# A nanobody interface on the RCK domain of YidE

The starting design is a 118-residue nanobody (VHH) set against the RCK C-terminal domain of YidE, a putative transport protein from Escherichia coli O8.

Target sequence: DTSLSTKGTDLRVERVVVTNENVLGKRIRDLHFKERYDVVISRLNRAGVELVASGDISLQFGDILNLVGRPSAIDAVANVLGN

Starting design: EVQLVESGGGLVQPGGSLTLSCAASGFTVSDAIMAWYRQAPGKKRELVAGILVNGYTLYMDSVKGRFTISRDNAKNSVYLQMNSLRAEDTAVYYCAAIVLTEGFAFYWGQGTLVTVSS

The two are predicted to dock like this:
Amino acid sequence: DTSLSTKGTDLRVERVVVTNENVLGKRIRDLHFKERYDVVISRLNRAGVELVASGDISLQFGDILNLVGRPSAIDAVANVLGN
Amino acid sequence: EVQLVESGGGLVQPGGSLTLSCAASGFTVSDAIMAWYRQAPGKKRELVAGILVNGYTLYMDSVKGRFTISRDNAKNSVYLQMNSLRAEDTAVYYCAAIVLTEGFAFYWGQGTLVTVSS
């Protein structure tokens, strides 16, 4: 899987709403999505405002995240972020 | 056009109860993530309760066991039952919606004031 993660990879972008109380208040960097799933948050919309998805931002209920990664990895991260 | 119209705010004594209502139009509440937020004077707006499309509910810790969010699909409305009210619950309460069928658009109501005072 390592040789396929960079070239010829089917990277997808999917939007997910943060709804899982277990991740509320945690910083993006502390969720380790890149390390664990090879998934990056490329955009964050909070209450209608686009924010830079820096690692210092703490997730809030209703945040809309653009996730970039392989489809199965995005599904795994989506399950962590919401029900 | 999407609208959220809150009602039910008012003055209540500590220990009392209020029911807030949010009538939605322009979308179906069962297709959206619905939530109540509140903002006390000098404080940031904070989530109070949410109800997901699949019906799961979430609450901030300080209101668990006292507040109940519910959804009535026939009336296209969302409610917040507030029991055992305390002075710290004093705030403007806002209905909010994330409408998934409209590309994840976020909407706010205008707010309804709840004052808990003896």
């Amino acid at each position: 899987d390592t040789s396929l993660s960079t070239k010829g990879t089917d990277l997808r972008v999917e939007r997910v709403v943060v709804t899982n109380e277990n991740v509320l208040g945690k910083r993006i960097r502390d969720l380790h999505f890149k390390e664990r799933y090879d998934v990056v948050i490329s955009r964050l919309n909070r209450a209608g405002v686009e924010l830079v998805a820096s690692g210092d931002i703490s997730l809030q209920f209703g945040d809309i995240l653009n996730l970039v990664g392989r489809p199965s990895a995005i599904d795994a991260v989506a399950n962590v972020l919401g029900n | 056009e999407v609208q959220l119209v809150e009602s039910g705010g008012g003055l209540v004594q500590p220990g009392g109860s209020l029911t807030l209502s949010c009538a939605a139009s322009g979308f179906t509440v069962s297709d959206a993530i619905m939530a109540w937020y509140r903002q006390a004077p000098g404080k940031k707006r904070e989530l109070v309760a949410g109800i997901l499309v699949n019906g799961y509910t979430l609450y901030m810790d300080s209101v668990k066991g006292r507040f109940t969010i519910s959804r009535d699909n026939a009336k296209n409305s969302v409610y917040l039952q507030m029991n055992s009210l305390r002075a710290e619950d004093t705030a403007v309460y806002y209905c909010a919606a994330i409408v998934l069928t409209e590309g994840f658009a976020f909407y706010w109501g205008q707010g309804t004031l709840v004052t808990v005072s003896s």

All structures and binding outcomes here are computed estimates, and none has been measured. Numbering runs sequentially along each chain and follows no antibody scheme.

The binder's Ile33, Leu47, Leu52 and Leu58 gather around target Phe61, whose backbone forms a hydrogen bond with binder Tyr37. CDR2 also reaches target Thr19 and Glu21. CDR3 lies across target strand residues Arg15, Val17, Gly62 and Ile64, while binder Phe106 and Trp108 meet target Ala47.

Each variant makes substitutions in the template, meaning the best binder design so far.

## CDR3 and the target's strands

In the starting design, Leu58 touches target Glu21 and Phe61, and Ile98 touches target Val17, Gly62 and Ile64. Does Leu58His with Ile98Tyr improve or worsen predicted binding?

It improves it greatly, and this variant becomes the template. His58 keeps only the target Phe61 contact. Tyr98 retains isoleucine's contacts and adds a hydrogen bond to the target Gly62 backbone, while binder Phe104 gains a backbone hydrogen bond to target Arg15. A ring that both packs and bonds may explain the gain, though neither substitution is tested alone.

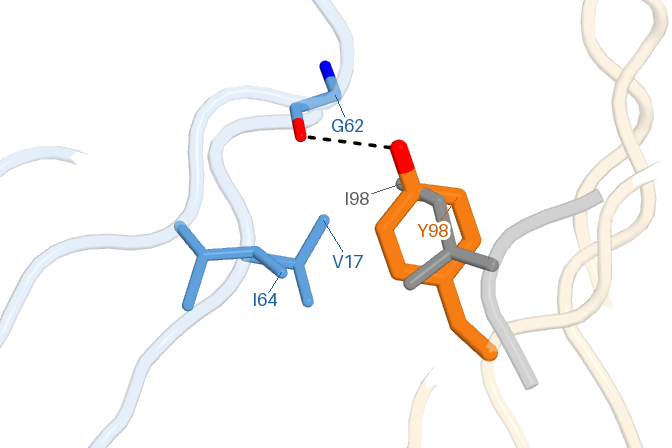
Ile98Tyr, with the old side chain gray, the new one orange, and target Val17, Gly62 and Ile64 blue. These views use one predicted model apiece and draw its polar contacts as dashes; the text counts only contacts that most of the models share.

Neither Val99 nor Gly103 holds a lasting target contact in this template. Does Val99Ile with Gly103Glu help or harm binding?

It is predicted to help, and both substitutions are carried forward. The new residues make no consistent contact either, so the contacts leave the gain unexplained.

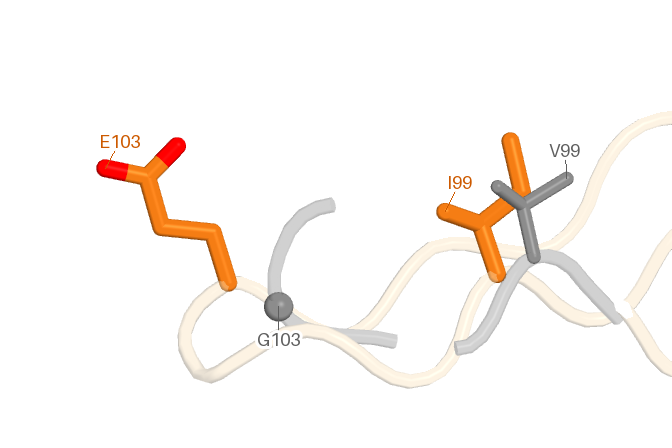
Gly103Glu and Val99Ile, with no target residue close enough to draw.

Binder His58 now hydrogen-bonds to target Glu21 as well as touching Phe61, and binder Tyr98 bonds to target Gly62. Is binding enhanced by His58Asp with Tyr98Trp?

No, predicted binding is sharply diminished, and the template stays. The variant has no reliable modelled placement. Repulsion between aspartate and target Glu21 is plausible, but the two effects cannot be separated here.

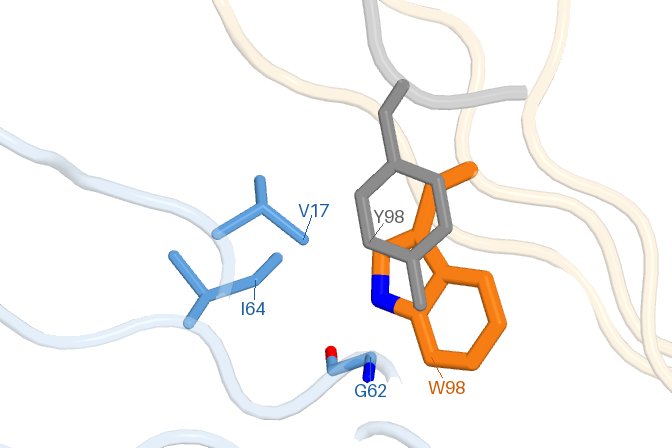
Tyr98Trp beside target Val17, Gly62 and Ile64.

Binder Asn54 has no regular partner, whereas Tyr98 covers target Val17, Gly62 and Ile64. Hypothetically, would Asn54Thr with Tyr98Val make this nanobody worse at binding the target, or better?

Much worse, by prediction, so neither is kept. Thr54 remains unengaged, and Val98 only grazes target Val17 and Ile64. Valine probably falls short of filling the site, and its side chain cannot supply the hydrogen bond.

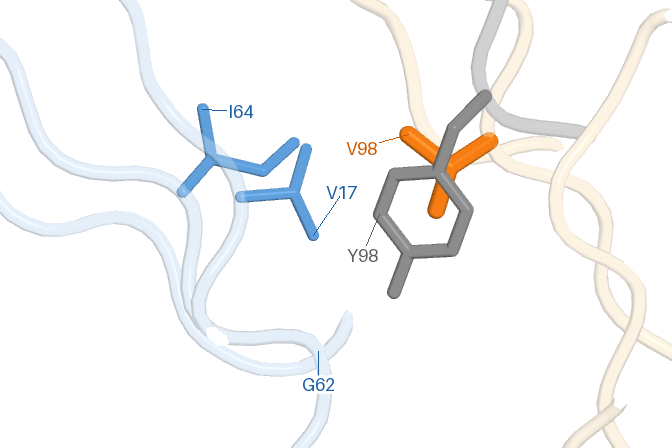
Tyr98Val beside target Val17, Gly62 and Ile64.

## CDR2 and the target's loops

Binder Leu52 rests against target Thr19 and Phe61, while binder Tyr56 touches and hydrogen-bonds to target Glu21. Does Leu52Tyr with Tyr56Phe leave binding unchanged?

No, computed binding falls steeply, and the template stands. No dependable complex emerges. Crowding at position 52 and loss of the bonding hydroxyl at 56 are both possible causes.

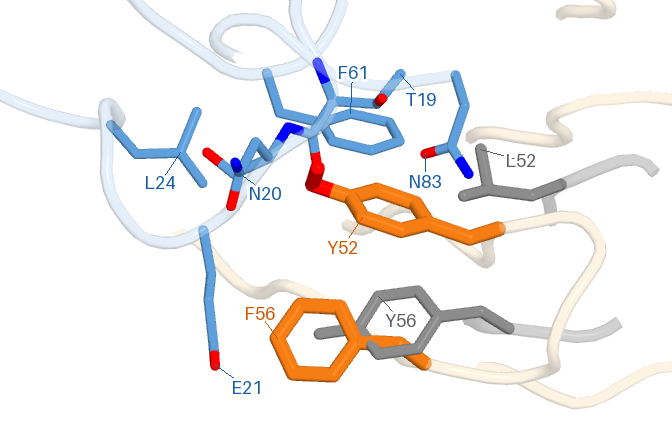
Leu52Tyr and Tyr56Phe near target Thr19, Glu21 and Phe61.

Binder Leu100 just brushes target Val17, and Leu52 still meets target Thr19 and Phe61. Is Leu52Tyr with Leu100Asn enhancing, neutral or detrimental for affinity?

It is predicted to be strongly detrimental and is dropped. Again the binder cannot be placed with confidence. Tyr52 is common to both losses, which suggests that its ring fits poorly, without clearing Asn100.

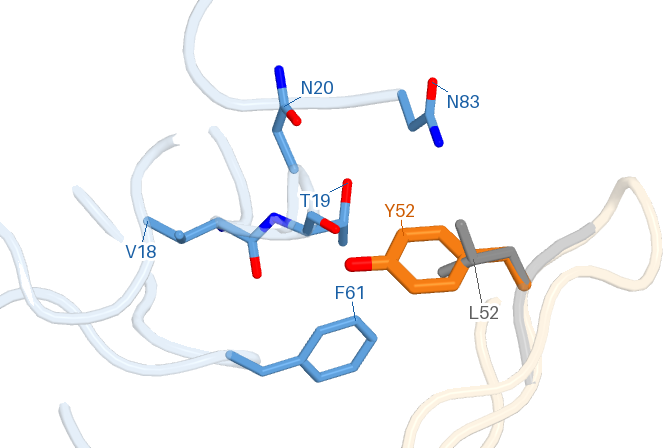
Leu52Tyr, laid onto the template's pose, near target Thr19, Asn20 and Phe61.

Binder Leu52 and His58 share target Phe61 and reach target Thr19 and Glu21, respectively. Does Leu52Arg with His58Val improve or worsen binding?

It worsens predicted binding greatly, and the template is retained. Arg52 keeps leucine's partners. Val58 touches target Leu24 and Phe61 but has no bond to Glu21. That missing bond, or a long charged side chain against a hydrophobic ring, may be responsible.

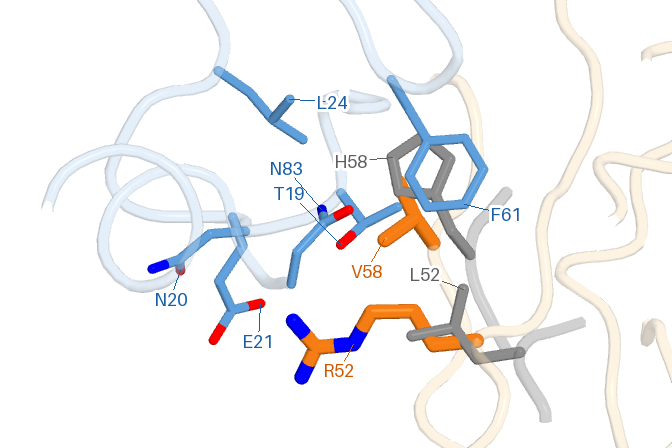
Leu52Arg and His58Val near target Thr19, Glu21, Leu24 and Phe61.

## Across CDR2 and CDR3

Binder Phe104 lies against target Arg15, Val17 and Ile64, sharing the strands with Tyr98. In CDR2, Leu52 meets target Thr19 and Phe61, and Asn54 is free. Do Leu52Phe, Asn54Thr, Tyr98Ala and Phe104Asn together help or harm binding?

They harm predicted binding severely, and none is kept. With no trustworthy placement, the cause is uncertain, though stripping both rings from the strands probably costs hydrophobic packing, and Phe52 may crowd its site.

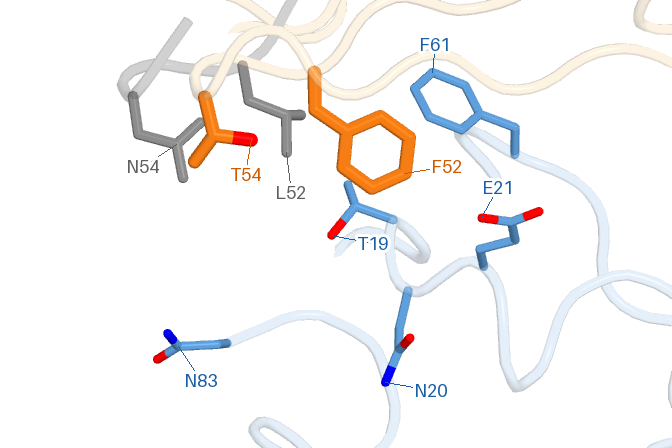
Leu52Phe and Asn54Thr near target Thr19, Glu21 and Phe61.

Binder Val53 has no stable contact, His58 bonds to target Glu21, and the binder's Tyr98 and Phe104 cover the strands. Is binding enhanced by Val53Pro, His58Leu, Tyr98Val and Phe104Pro together?

No, expected binding is greatly diminished, so the template stays. The modelled arrangement is unreliable. Two hydrogen-bonding side chains are gone, and the prolines may also distort the binder's loops.

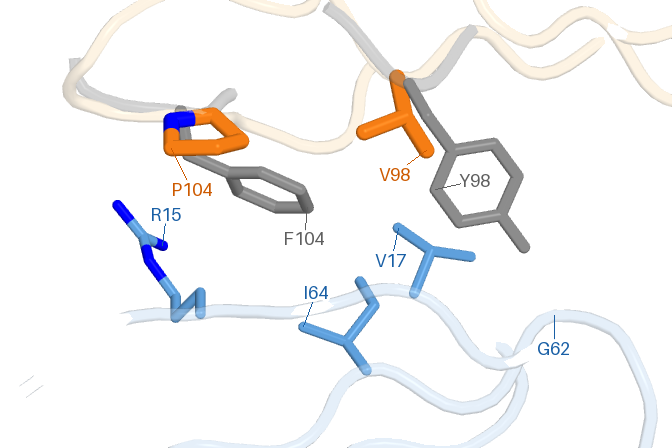
Phe104Pro and Tyr98Val, laid onto the template's pose, with target Arg15, Val17, Gly62 and Ile64.

Binder Gly50 lightly touches target Phe61, and binder Tyr56 bonds to target Glu21. With Gly50Val and Tyr56Trp, would the nanobody hold the target more tightly or less?

Far less tightly in the prediction, and both are discarded. No convincing bound position is found. Valine may lack room where glycine fits, and tryptophan may be unable to reproduce tyrosine's bond.

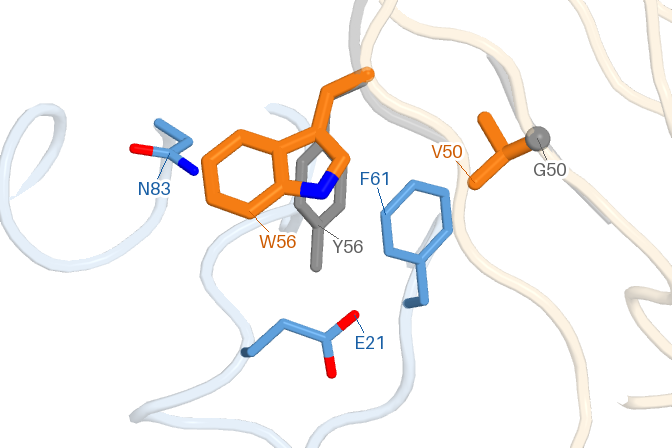
Tyr56Trp and Gly50Val, laid onto the template's pose, with target Glu21, Phe61 and Asn83.

The template still has Leu52 on target Thr19 and Phe61, Asn54 free, and Tyr98 and Phe104 on the strands. Do Leu52Val, Asn54Ser, Tyr98Trp and Phe104Val together leave binding unchanged?

No, predicted binding goes up, and all four enter the template. Both valines keep their predecessors' partners, Ser54 stays free, and Trp98 preserves the packing and the bond to target Gly62. Binder Ile33 regains target Phe61, although His58 loses its bond to target Glu21. Smaller side chains at 52 and 104 may let the larger ring settle in. Since tryptophan is tolerated here, Asp58 looks the likelier cause of the loss in their earlier pairing.

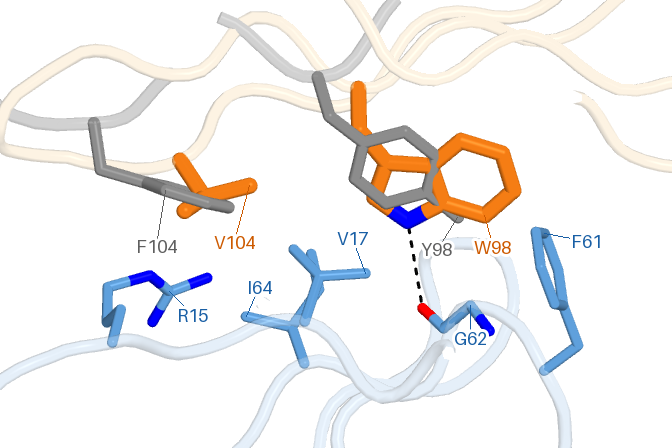
Tyr98Trp and Phe104Val with target Arg15, Val17, Phe61, Gly62 and Ile64.

## The polar edge and the hydrophobic centre

Binder Tyr56 bonds to target Glu21, while binder Ala105 has no persistent contact. Is Tyr56Arg with Ala105Lys enhancing, neutral or detrimental for affinity?

It is computed to be enhancing, and this variant becomes the template. Arg56 hydrogen-bonds to both the backbone and side chain of target Thr19, and binder His58 recovers its bond to target Glu21. This network is the likelier explanation, as Lys105 stays unengaged, though its charge could contribute.

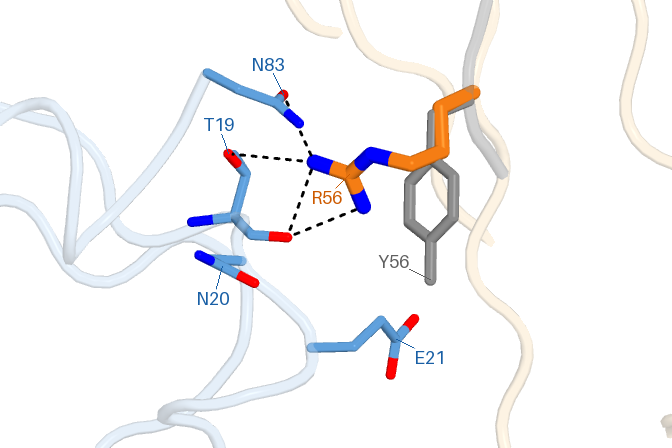
Tyr56Arg near target Thr19, Asn20, Glu21 and Asn83.

Binder Arg56 now holds target Thr19, and His58 contacts target Glu21 and Phe61. Does Arg56Lys with His58Leu improve or worsen binding?

It worsens predicted binding, and neither is kept. Lys56 finds no lasting partner, and Leu58 retains the packing without the hydrogen bond. Positive charge alone seems a poor stand-in for arginine's several hydrogen-bond donors, though either substitution could account for the loss.

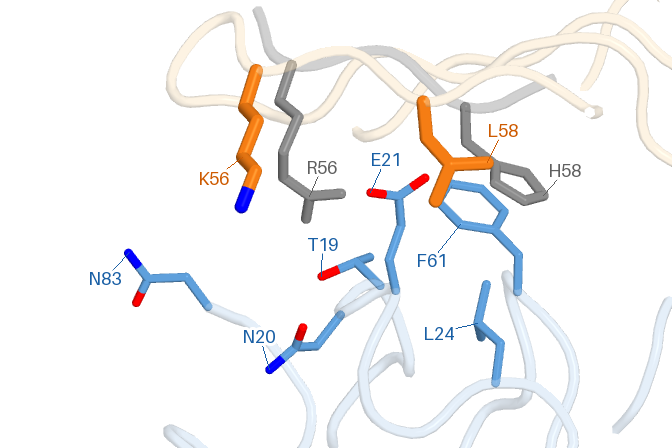
His58Leu and Arg56Lys near target Thr19, Glu21 and Phe61.

Binder Val52 touches target Thr19 and Phe61, and binder Val104 touches target Arg15, Val17 and Ile64. Does Val52Leu with Val104Phe help or harm binding?

It harms modelled binding greatly, so the valines stay. Leu52 keeps the same partners, but Phe104 loses target Ile64, and binder Arg56 loses its bonds to target Thr19. Both larger residues served in earlier templates, so their bulk may shift the fit specifically alongside Trp98 and Arg56.

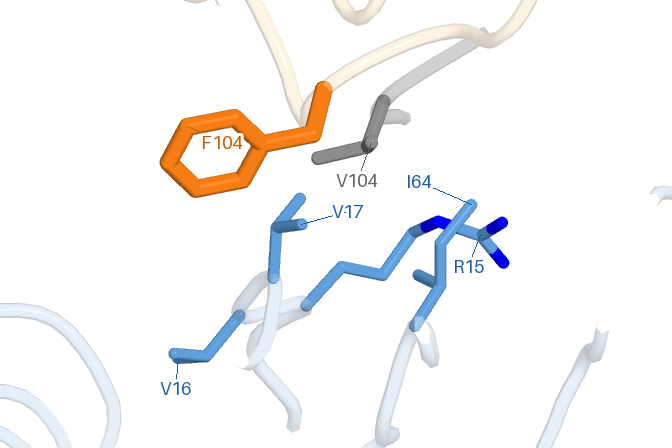
Val104Phe with target Arg15, Val16, Val17 and Ile64.

Binder Arg56 bonds to target Thr19, while Trp98 covers the strands and bonds to target Gly62. Is binding enhanced by Arg56Tyr with Trp98Tyr?

No, predicted binding is diminished, and the template holds. Tyr98 keeps tryptophan's contacts, while Tyr56 bonds to target Glu21 in place of Thr19. Binder Ile33 leaves target Phe61, and His58 loses its packing against target Glu21. The altered polar network or the smaller ring may explain the drop.

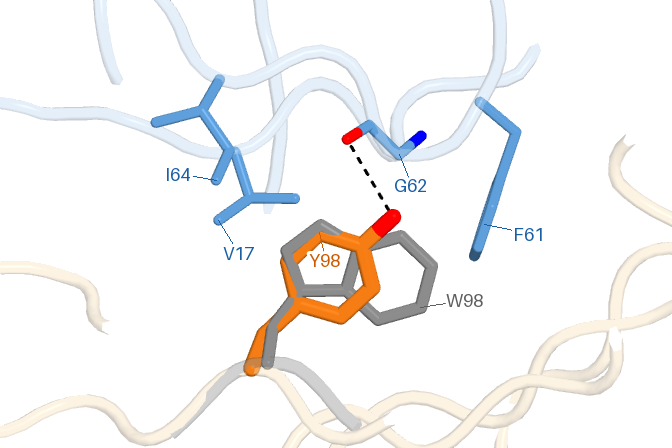
Trp98Tyr with target Val17, Phe61, Gly62 and Ile64.

Binder His58 and Trp98 both combine packing with a hydrogen bond, to target Glu21 and Gly62, respectively. Would His58Leu with Trp98Ile give a worse binder for this target or a better one?

A much worse one, as computed, and neither substitution is adopted. Leu58 still packs against target Glu21 and Phe61, and Ile98 against target Val17 and Gly62, but both bonds and the contact from position 98 to target Ile64 are gone. Hydrophobic packing alone appears to be a poor replacement at this pair of positions.

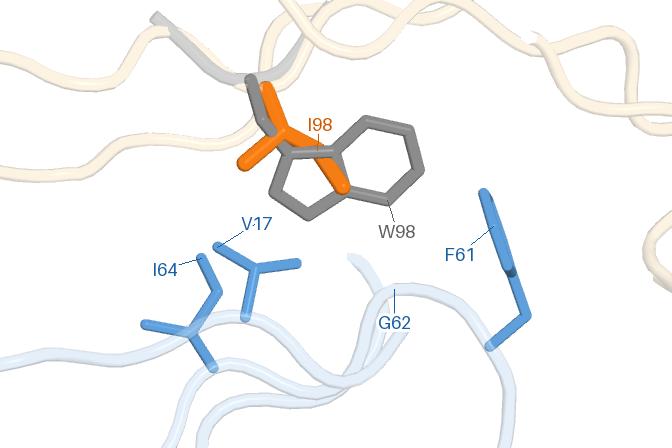
Trp98Ile with target Val17, Phe61, Gly62 and Ile64.

## The whole interface

The best design overall is the template formed by Tyr56Arg and Ala105Lys, and it is predicted to bind far better than the start. In all, it carries Leu52Val, Asn54Ser, Tyr56Arg, Leu58His, Ile98Trp, Val99Ile, Gly103Glu, Phe104Val and Ala105Lys, and its interface is modelled with confidence.

Final design: EVQLVESGGGLVQPGGSLTLSCAASGFTVSDAIMAWYRQAPGKKRELVAGIVVSGRTHYMDSVKGRFTISRDNAKNSVYLQMNSLRAEDTAVYYCAAWILTEEVKFYWGQGTLVTVSS

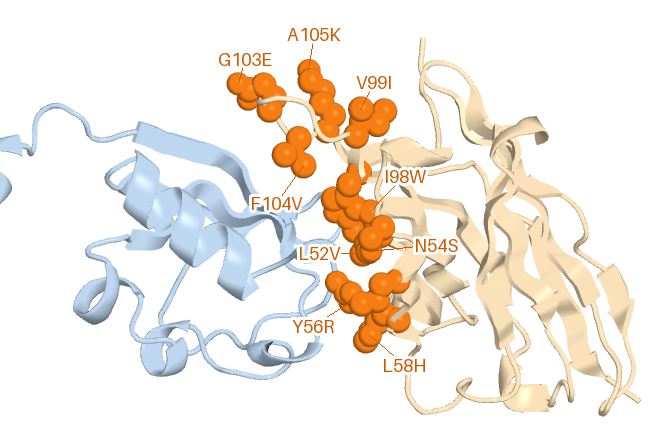
The final complex, with the target pale blue, the binder pale orange and side chains that differ from the start as orange spheres.

Because substitutions always come in groups here, preferences at single positions are inferences. The predictions favor an aromatic hydrogen-bond donor at binder position 98, tryptophan or tyrosine, covering target Val17 and Ile64 and bonding to the Gly62 backbone. With tryptophan there, they favor compact valines at 52 and 104. At the polar edge, they favor arginine at 56 for target Thr19 and histidine at 58 for target Glu21. The binder's unvaried Ile33 and Leu47 help enclose target Phe61, and its Phe106 and Trp108 cover target Ala47.

The predictions argue against aliphatic side chains at 98, bulky ones at 52, and replacements at 56 or 58 that give up hydrogen bonds or put a negative charge beside target Glu21.